Biochemist: The target is a Nudix hydrolase domain-containing protein from a Candidatus Aenigmatarchaeota archaeon, possibly a single domain of it: MRPIVGVGVLIIKDGKVLLGKRNEEPGKNTWSLPGGKLEFGETFEVCAKREVKEETGLDVDDLEFSSLRNDRFEKQQFVTLGLEAGKFLGEPKNKEEQITAWRWFDLNGLTDNLFPPSRNIIENFLSNKVYEVGK

The starting minibinder is: MKVEESQVLIESPEHLAYSVKYDGVEINILIQLDKEEPKLFILPKEVTPKVEEFIQKLIDLFKEGNIEKIKEILEN

Predicted structure:
């Protein structure tokens, strides 16, 4: 088996993060960041914009790297880039069967029912433990 | 400097990504290989003086443009 490479996108409004309730394994009925698998030929920015648009109807922009995760489960492995959207347009709508609801959650009081890879991305974002060089 | 464990997570013309263990600490590294705006991101699970010294070495090499040496260290 090969690890799945993908993105998780932090969309933040008024101290709240957008999460969707998963309707498929792994993590069915837990809340997760919008995102998905990298497709052939995509950059991570293009992947993030596409997945967010497909899943929520939102247009995101000014994407910045936030985290890199190597999450291993019994039958799956995910290498996930966490990206923060600097801005977005629109209101989230349910557009796919894999997500049953989109809701805004306080960053200071996240649900216990959070998909672990998404929790790890959010916690890395909040921890400020990223060294960035090149600007 | 020598890493204790290493895994190449991404190797492409645009990105290099690694997970390593140094001084018992897991560190994830991403290098964006852009000709105009190359970037280095380092995400340690914790920061100790030894880990910070290791991180600074990678930063110095990146600022020198010595990606080959960074790869040598991280792929050891």
């Amino acid at each position: 088996m090969r690890p799945i490479v993908g993105v998780g996108v932090l969309i933040i409004k008024d101290g709240k993060v957008l999460l969707g309730k998963r309707n498929e394994e792994p993590g069915k009925n837990t809340w997760s960041l919008p995102g998905g698998k990298l497709e052939f030929g995509e950059t991570f920015e293009v992947c993030a914009k596409r997945e967010v648009k497909e899943e929520t109807g939102l247009d995101v922009d000014d994407l910045e790297f936030s985290s890199l995760r190597n999450d291993r489960f019994e039958k799956q492995q995910f290498v996930t880039l966490g990206l923060e959207a600097g801005k977005f347009l629109g209101e989230p709508k349910n557009k796919e069967e894999q997500i049953t609801a989109w809701r805004w959650f306080d960053l200071n009081g996240l649900t216990d029912n959070l998909f672990p890879p998404s929790r790890n991305i959010i916690e890395n974002f909040l921890s400020n433990k990223v060294y960035e060089v090149g600007k | 400097m020598k890493v204790e464990e290493s895994q190449v997570l991404i190797e492409s013309p645009e990105h290099l990504a690694y997970s390593v263990k140094y001084d018992g600490v897991e560190i994830n590294i991403l290098i964006q290989l852009d000709k105009e705006e190359p970037k280095l991101f380092i995400l340690p699970k914790e920061v100790t003086p030894k880990v910070e010294e290791f991180i600074q070495k990678l930063i110095d090499l990146f600022k020198e443009g010595n990606i080959e040496k960074i790869k040598e260290i991280l792929e050891n």

Structural biologist: All structures and binding effects here come from prediction, not measurement.

Biochemist: Are the binder changes Q7K and L40S together favourable or unfavourable?

Structural biologist: Strongly unfavourable, by prediction. In the starting design, our template, Q7 hydrogen-bonds to the target's N70, and L40 pairs backbones with the target's V133. The variant has no reliable pose, so neither change can be singled out.

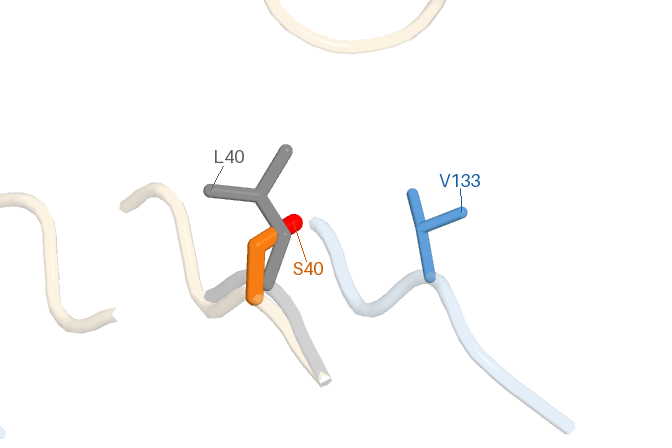
L40S overlaid on the earlier pose near V133, with the old side chain gray, the new orange and target residues blue. Dashes in these pictures mark polar contacts in a single prediction; a bond that most other predictions lack is treated as absent in the text.

Biochemist: Does L30K with E52K weaken the interaction?

Structural biologist: Yes, the predicted loss is large, with no convincing pose. L30 rests against the target's F65, while E52 only grazes its Y131. A charge beside that phenylalanine may be costly.

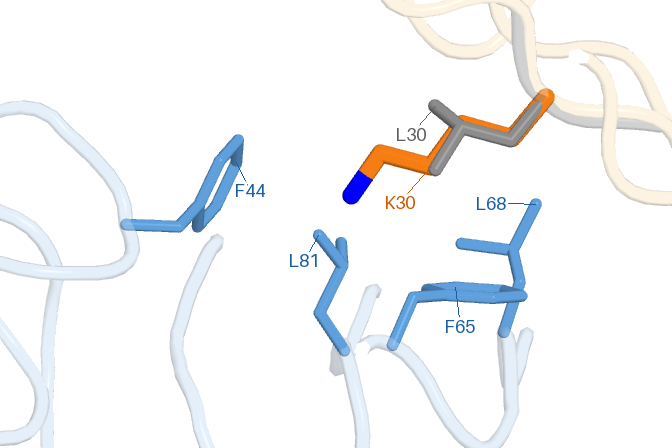
L30K overlaid on the earlier pose near the target's F44, F65, L68 and L81.

Biochemist: Does L40M with F62L weaken or strengthen binding?

Structural biologist: It weakens predicted binding. Both positions keep their contacts with the target's V133, but the binder's K63 loses its own. Perhaps the packing around that valine loosens.

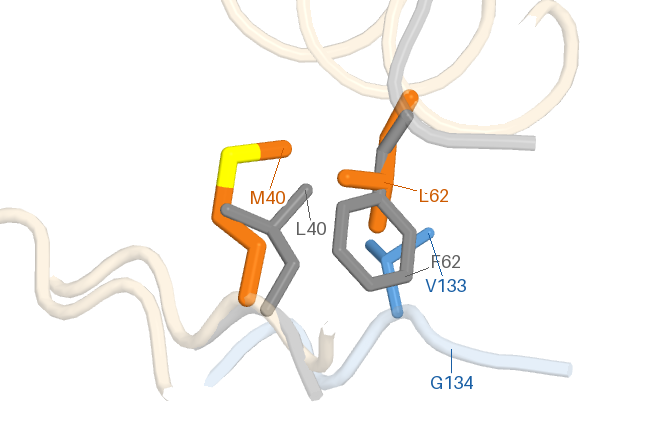
L40M and F62L beside the target's V133 and G134.

Biochemist: Is Y18D with I59W favourable?

Structural biologist: It is predicted to be very unfavourable, and the pose is uncertain. Y18 brushes the target's L68, and I59 sits against its V133. Tryptophan may be too bulky, or aspartate too polar.

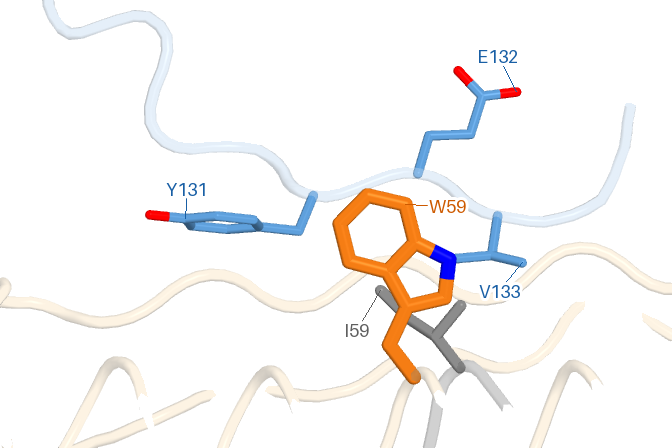
I59W near the target's Y131, E132 and V133.

Biochemist: Do Q7Y, F41R, V47Y and F62L weaken the interaction?

Structural biologist: Yes, greatly, in the prediction, leaving no trustworthy pose. The template's Q7 bonds to the target's N70, F41 lies against its F65 and E132, V47 skims its Y131, and F62 meets its V133. Disturbing any of these could matter.

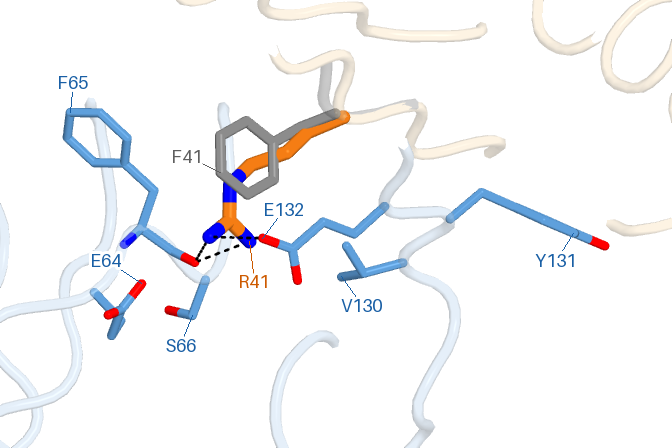
F41R near the target's F65, V130 and E132.

Biochemist: Does S19E weaken or strengthen binding?

Structural biologist: It strengthens predicted binding and becomes the template. Serine makes no lasting contact, whereas glutamate hydrogen-bonds to the target's N70 and forms a salt bridge with its R72. The binder's Q7 also gains a bond to R72. Extra reach and negative charge seem to suit this polar patch.

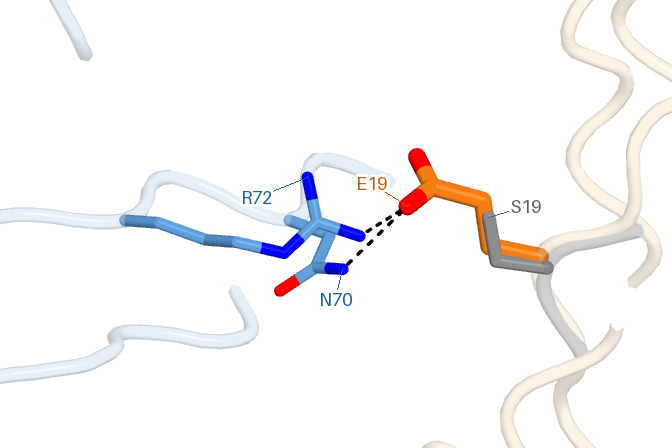
S19E beside the target's N70 and R72.

Biochemist: Are L9K, E19N, F41M and F62Y favourable?

Structural biologist: They are computed to be highly unfavourable, with no dependable pose. Losing E19's charge could contribute, as could putting lysine where L9 meets the target's L68, N70 and V79. The two aromatic positions may also play a part.

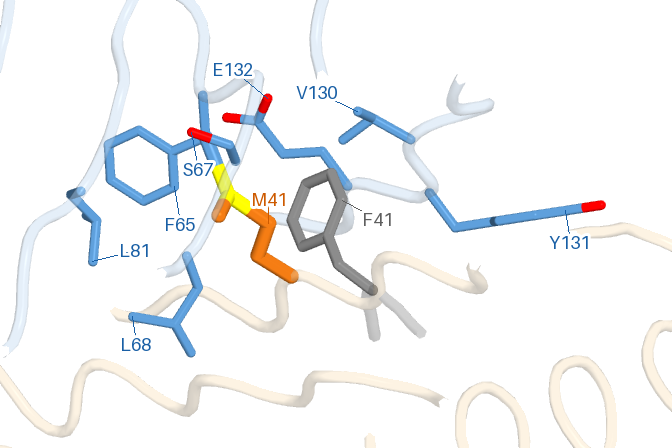
F41M near the target's F65, V130 and E132.

Biochemist: Do E14N, H15Y, K21E and L43M weaken the interaction?

Structural biologist: No, the modelled interaction tightens, and all four enter the template. Y15 keeps histidine's packing against the target's F44 and adds a hydrogen bond to its backbone. M43 retains leucine's contacts with the target's F65, S67 and V130 and reaches L68 too. N14 and E21 make little or no contact, though no change is tested alone.

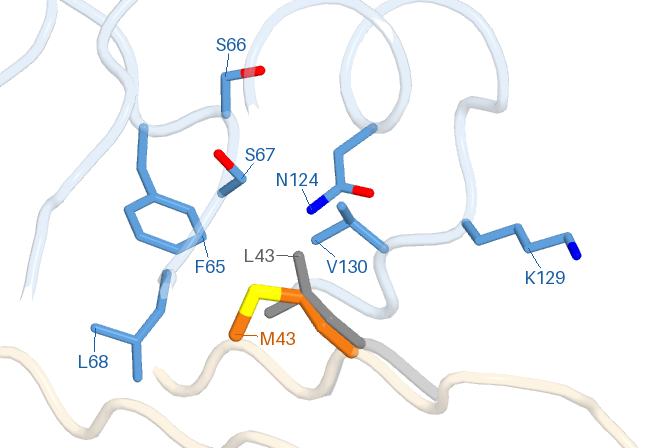
L43M among the target's F65, S67, L68 and V130.

Biochemist: Does S12T with I27Q weaken or strengthen binding?

Structural biologist: Neither; predicted binding is about steady. Neither position holds a contact with the target before or after, and although a few contacts lapse elsewhere, the template stays.

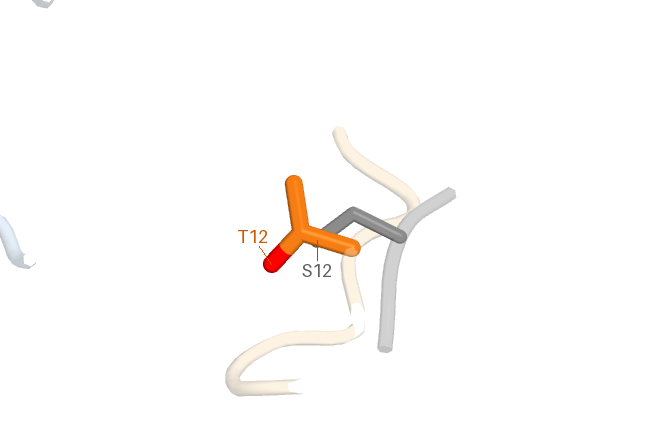
S12T, with no target residue close enough to draw.

Biochemist: Are E19I, L30I, K63R and G65Y favourable?

Structural biologist: Unfavourable, the prediction says. I19 touches the target's L68 but gives up glutamate's bonds to N70 and R72, a plausible cost. I30 and R63 keep their predecessors' contacts, and Y65 makes none.

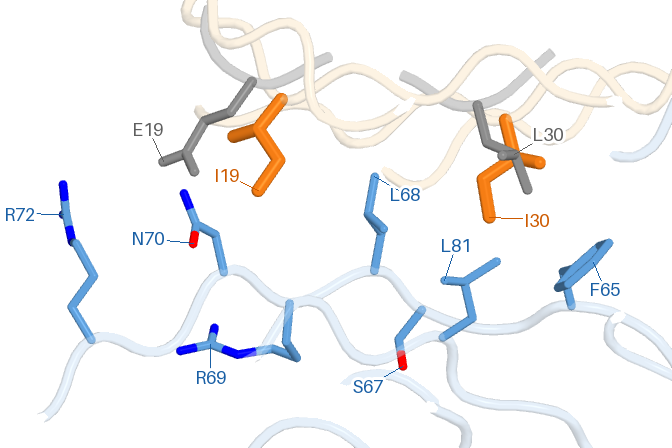
L30I and E19I near the target's F65, L68, N70, R72 and L81.

Biochemist: Do P13E, Y15M, M43L and K63E weaken the interaction?

Structural biologist: Yes, it is predicted to weaken. M15 still touches the target's F44 but lacks tyrosine's hydrogen bond, and L43 no longer reaches the target's L68. Either loss could matter. E13 makes no contact, and E63 stays against the target's V133.

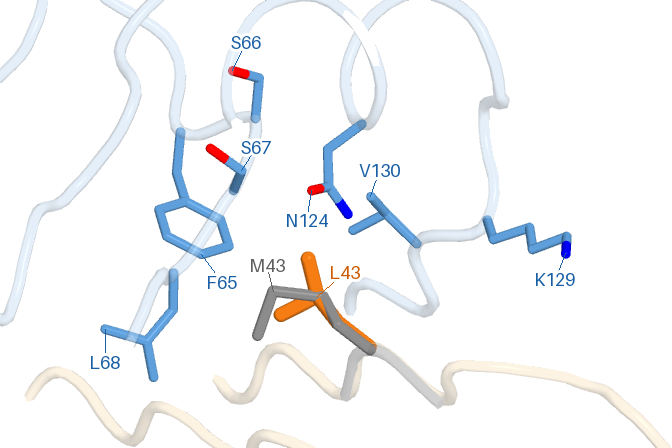
M43L among the target's F65, S67, L68 and V130.

Biochemist: Do E19Y, E37R, M43F and E52T weaken or strengthen binding?

Structural biologist: They weaken modelled binding. Y19 leans on the target's R72 but loses the salt bridge and the bond to N70. F43 trades the target's F65 for S66, R37 withdraws from its K135, and position 52 remains marginal.

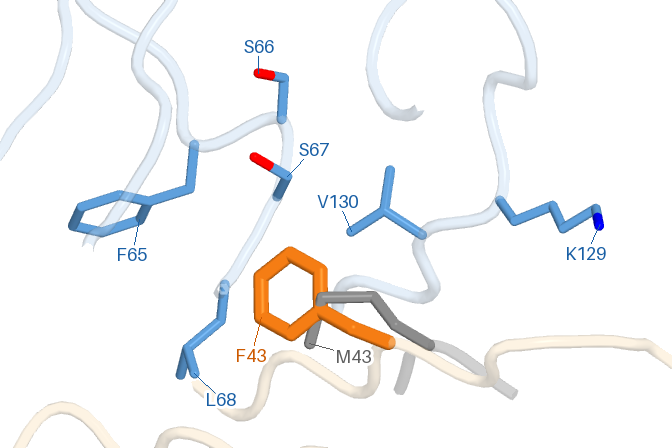
M43F among the target's F65, S66, L68 and V130.

Biochemist: Is I27Q with K45S favourable?

Structural biologist: Favourable, by prediction, and both join the template. Neither new residue holds a target contact, though M43 now reaches the target's N124. I27Q already appeared in a neutral pair, hinting that removing the lysine near the target's K129 eases repulsion, but the contacts don't settle it.

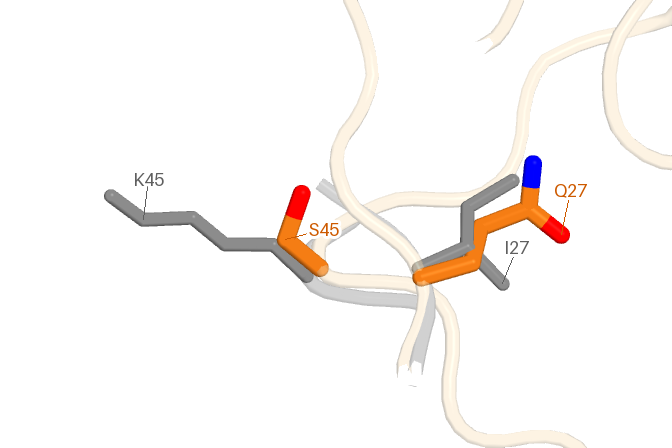
K45S and I27Q, with no target residue close enough to draw.

Biochemist: Do E19D, I29V, L40F and E52D weaken the interaction?

Structural biologist: Yes, sharply, in the prediction. Yet D19 keeps the bond to the target's N70 and restores a salt bridge to R72 that this template lacks. D52 gains a bond to the target's Y131, and positions 29 and 40 keep their contacts. The binder's Q7 and K39 lose polar links, but the contacts hardly explain so large a drop.

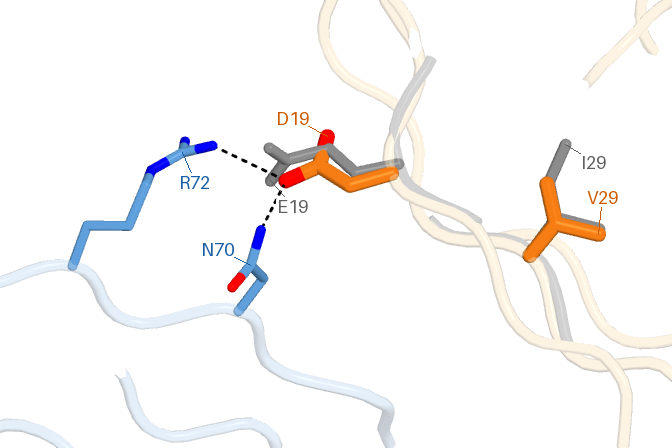
E19D and I29V, shown with the target's N70 and R72.

Biochemist: Do Y15V, E19S, F41K and D60E weaken or strengthen binding?

Structural biologist: They weaken predicted binding greatly. V15 loses tyrosine's hold on the target's T43 and F44. K41 forms a salt bridge with the target's E132 but leaves F65. S19 still bonds to the target's N70, and E60 makes no contact. Lost aromatic packing may outweigh the new charge pair.

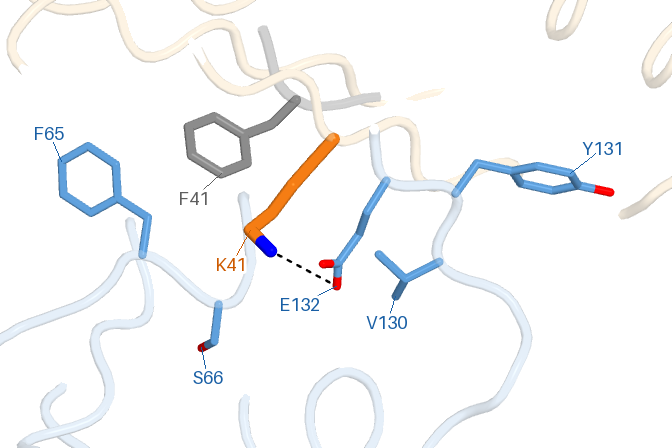
F41K near the target's F65, S66 and E132.

Biochemist: Is E37Q with M43Y favourable?

Structural biologist: Very unfavourable, as modelled. Q37 loses contact with the target's K135, and Y43 gives up its F65 and N124 while gaining S66. As with phenylalanine, a rigid ring may fit here less well than flexible methionine.

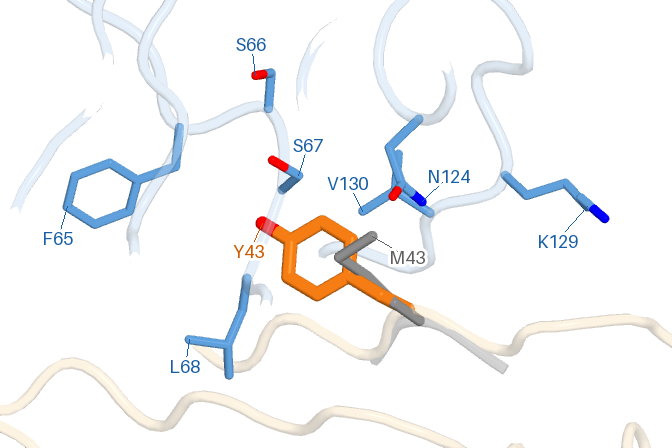
M43Y among the target's F65, S66, L68 and N124.

Biochemist: Does D34G with E36F weaken the interaction?

Structural biologist: No, the predicted interaction tightens, and both are kept. G34 drops aspartate's contact with the target's T43, but F36 lies against its E42 and T43, where glutamate had no hold. The binder's K39 gains a salt bridge to the target's E45. Removing two acids near this acidic stretch may also help.

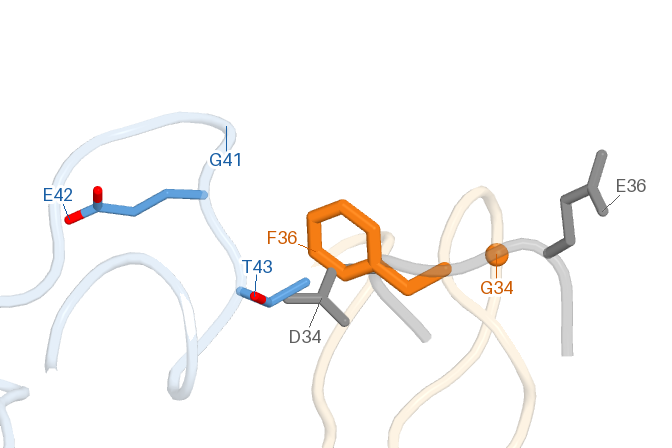
E36F and D34G near the target's G41, E42 and T43, with the old binder overlaid on the new pose.

Biochemist: Which design is best overall?

Structural biologist: That one, predicted to bind far better than the start, with a confidently modelled interface: MKVEESQVLIESPNYLAYEVEYDGVEQNILIQLGKFEPKLFIMPSEVTPKVEEFIQKLIDLFKEGNIEKIKEILEN

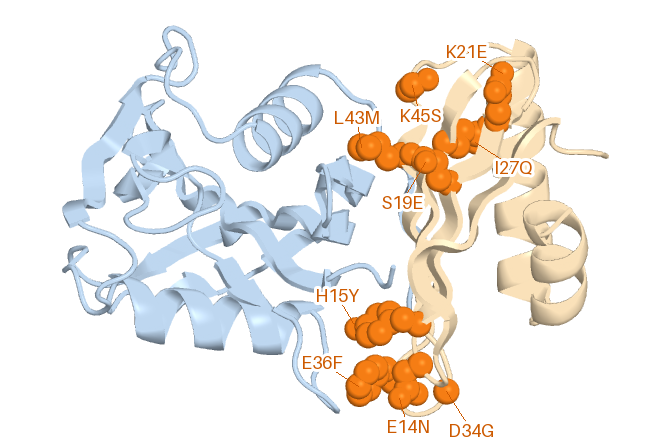
The final complex, with the target pale blue, the binder pale orange and side chains that differ from the start as orange spheres.

Biochemist: What does this target want from a binder?

Structural biologist: The predictions favour a binder strand whose L40 and I42 pair backbones with the target's V133 and Y131, backed by hydrophobic I55, I59 and F62. They favour nonpolar binder residues at 9, 10, 30 and 41 against the target's V79, L81 and F65, and methionine at 43 against its V130. Glutamine at 7 and glutamate at 19 suit the target's R72 and N70. Tyrosine at 15 meets its F44, and phenylalanine at 36 its E42 and T43.

They argue against positive charges at binder positions 9, 30 and 41, rings at 43, and replacing E19 or L40. Those warnings come from combined changes, so each is tentative; only S19E is tested alone.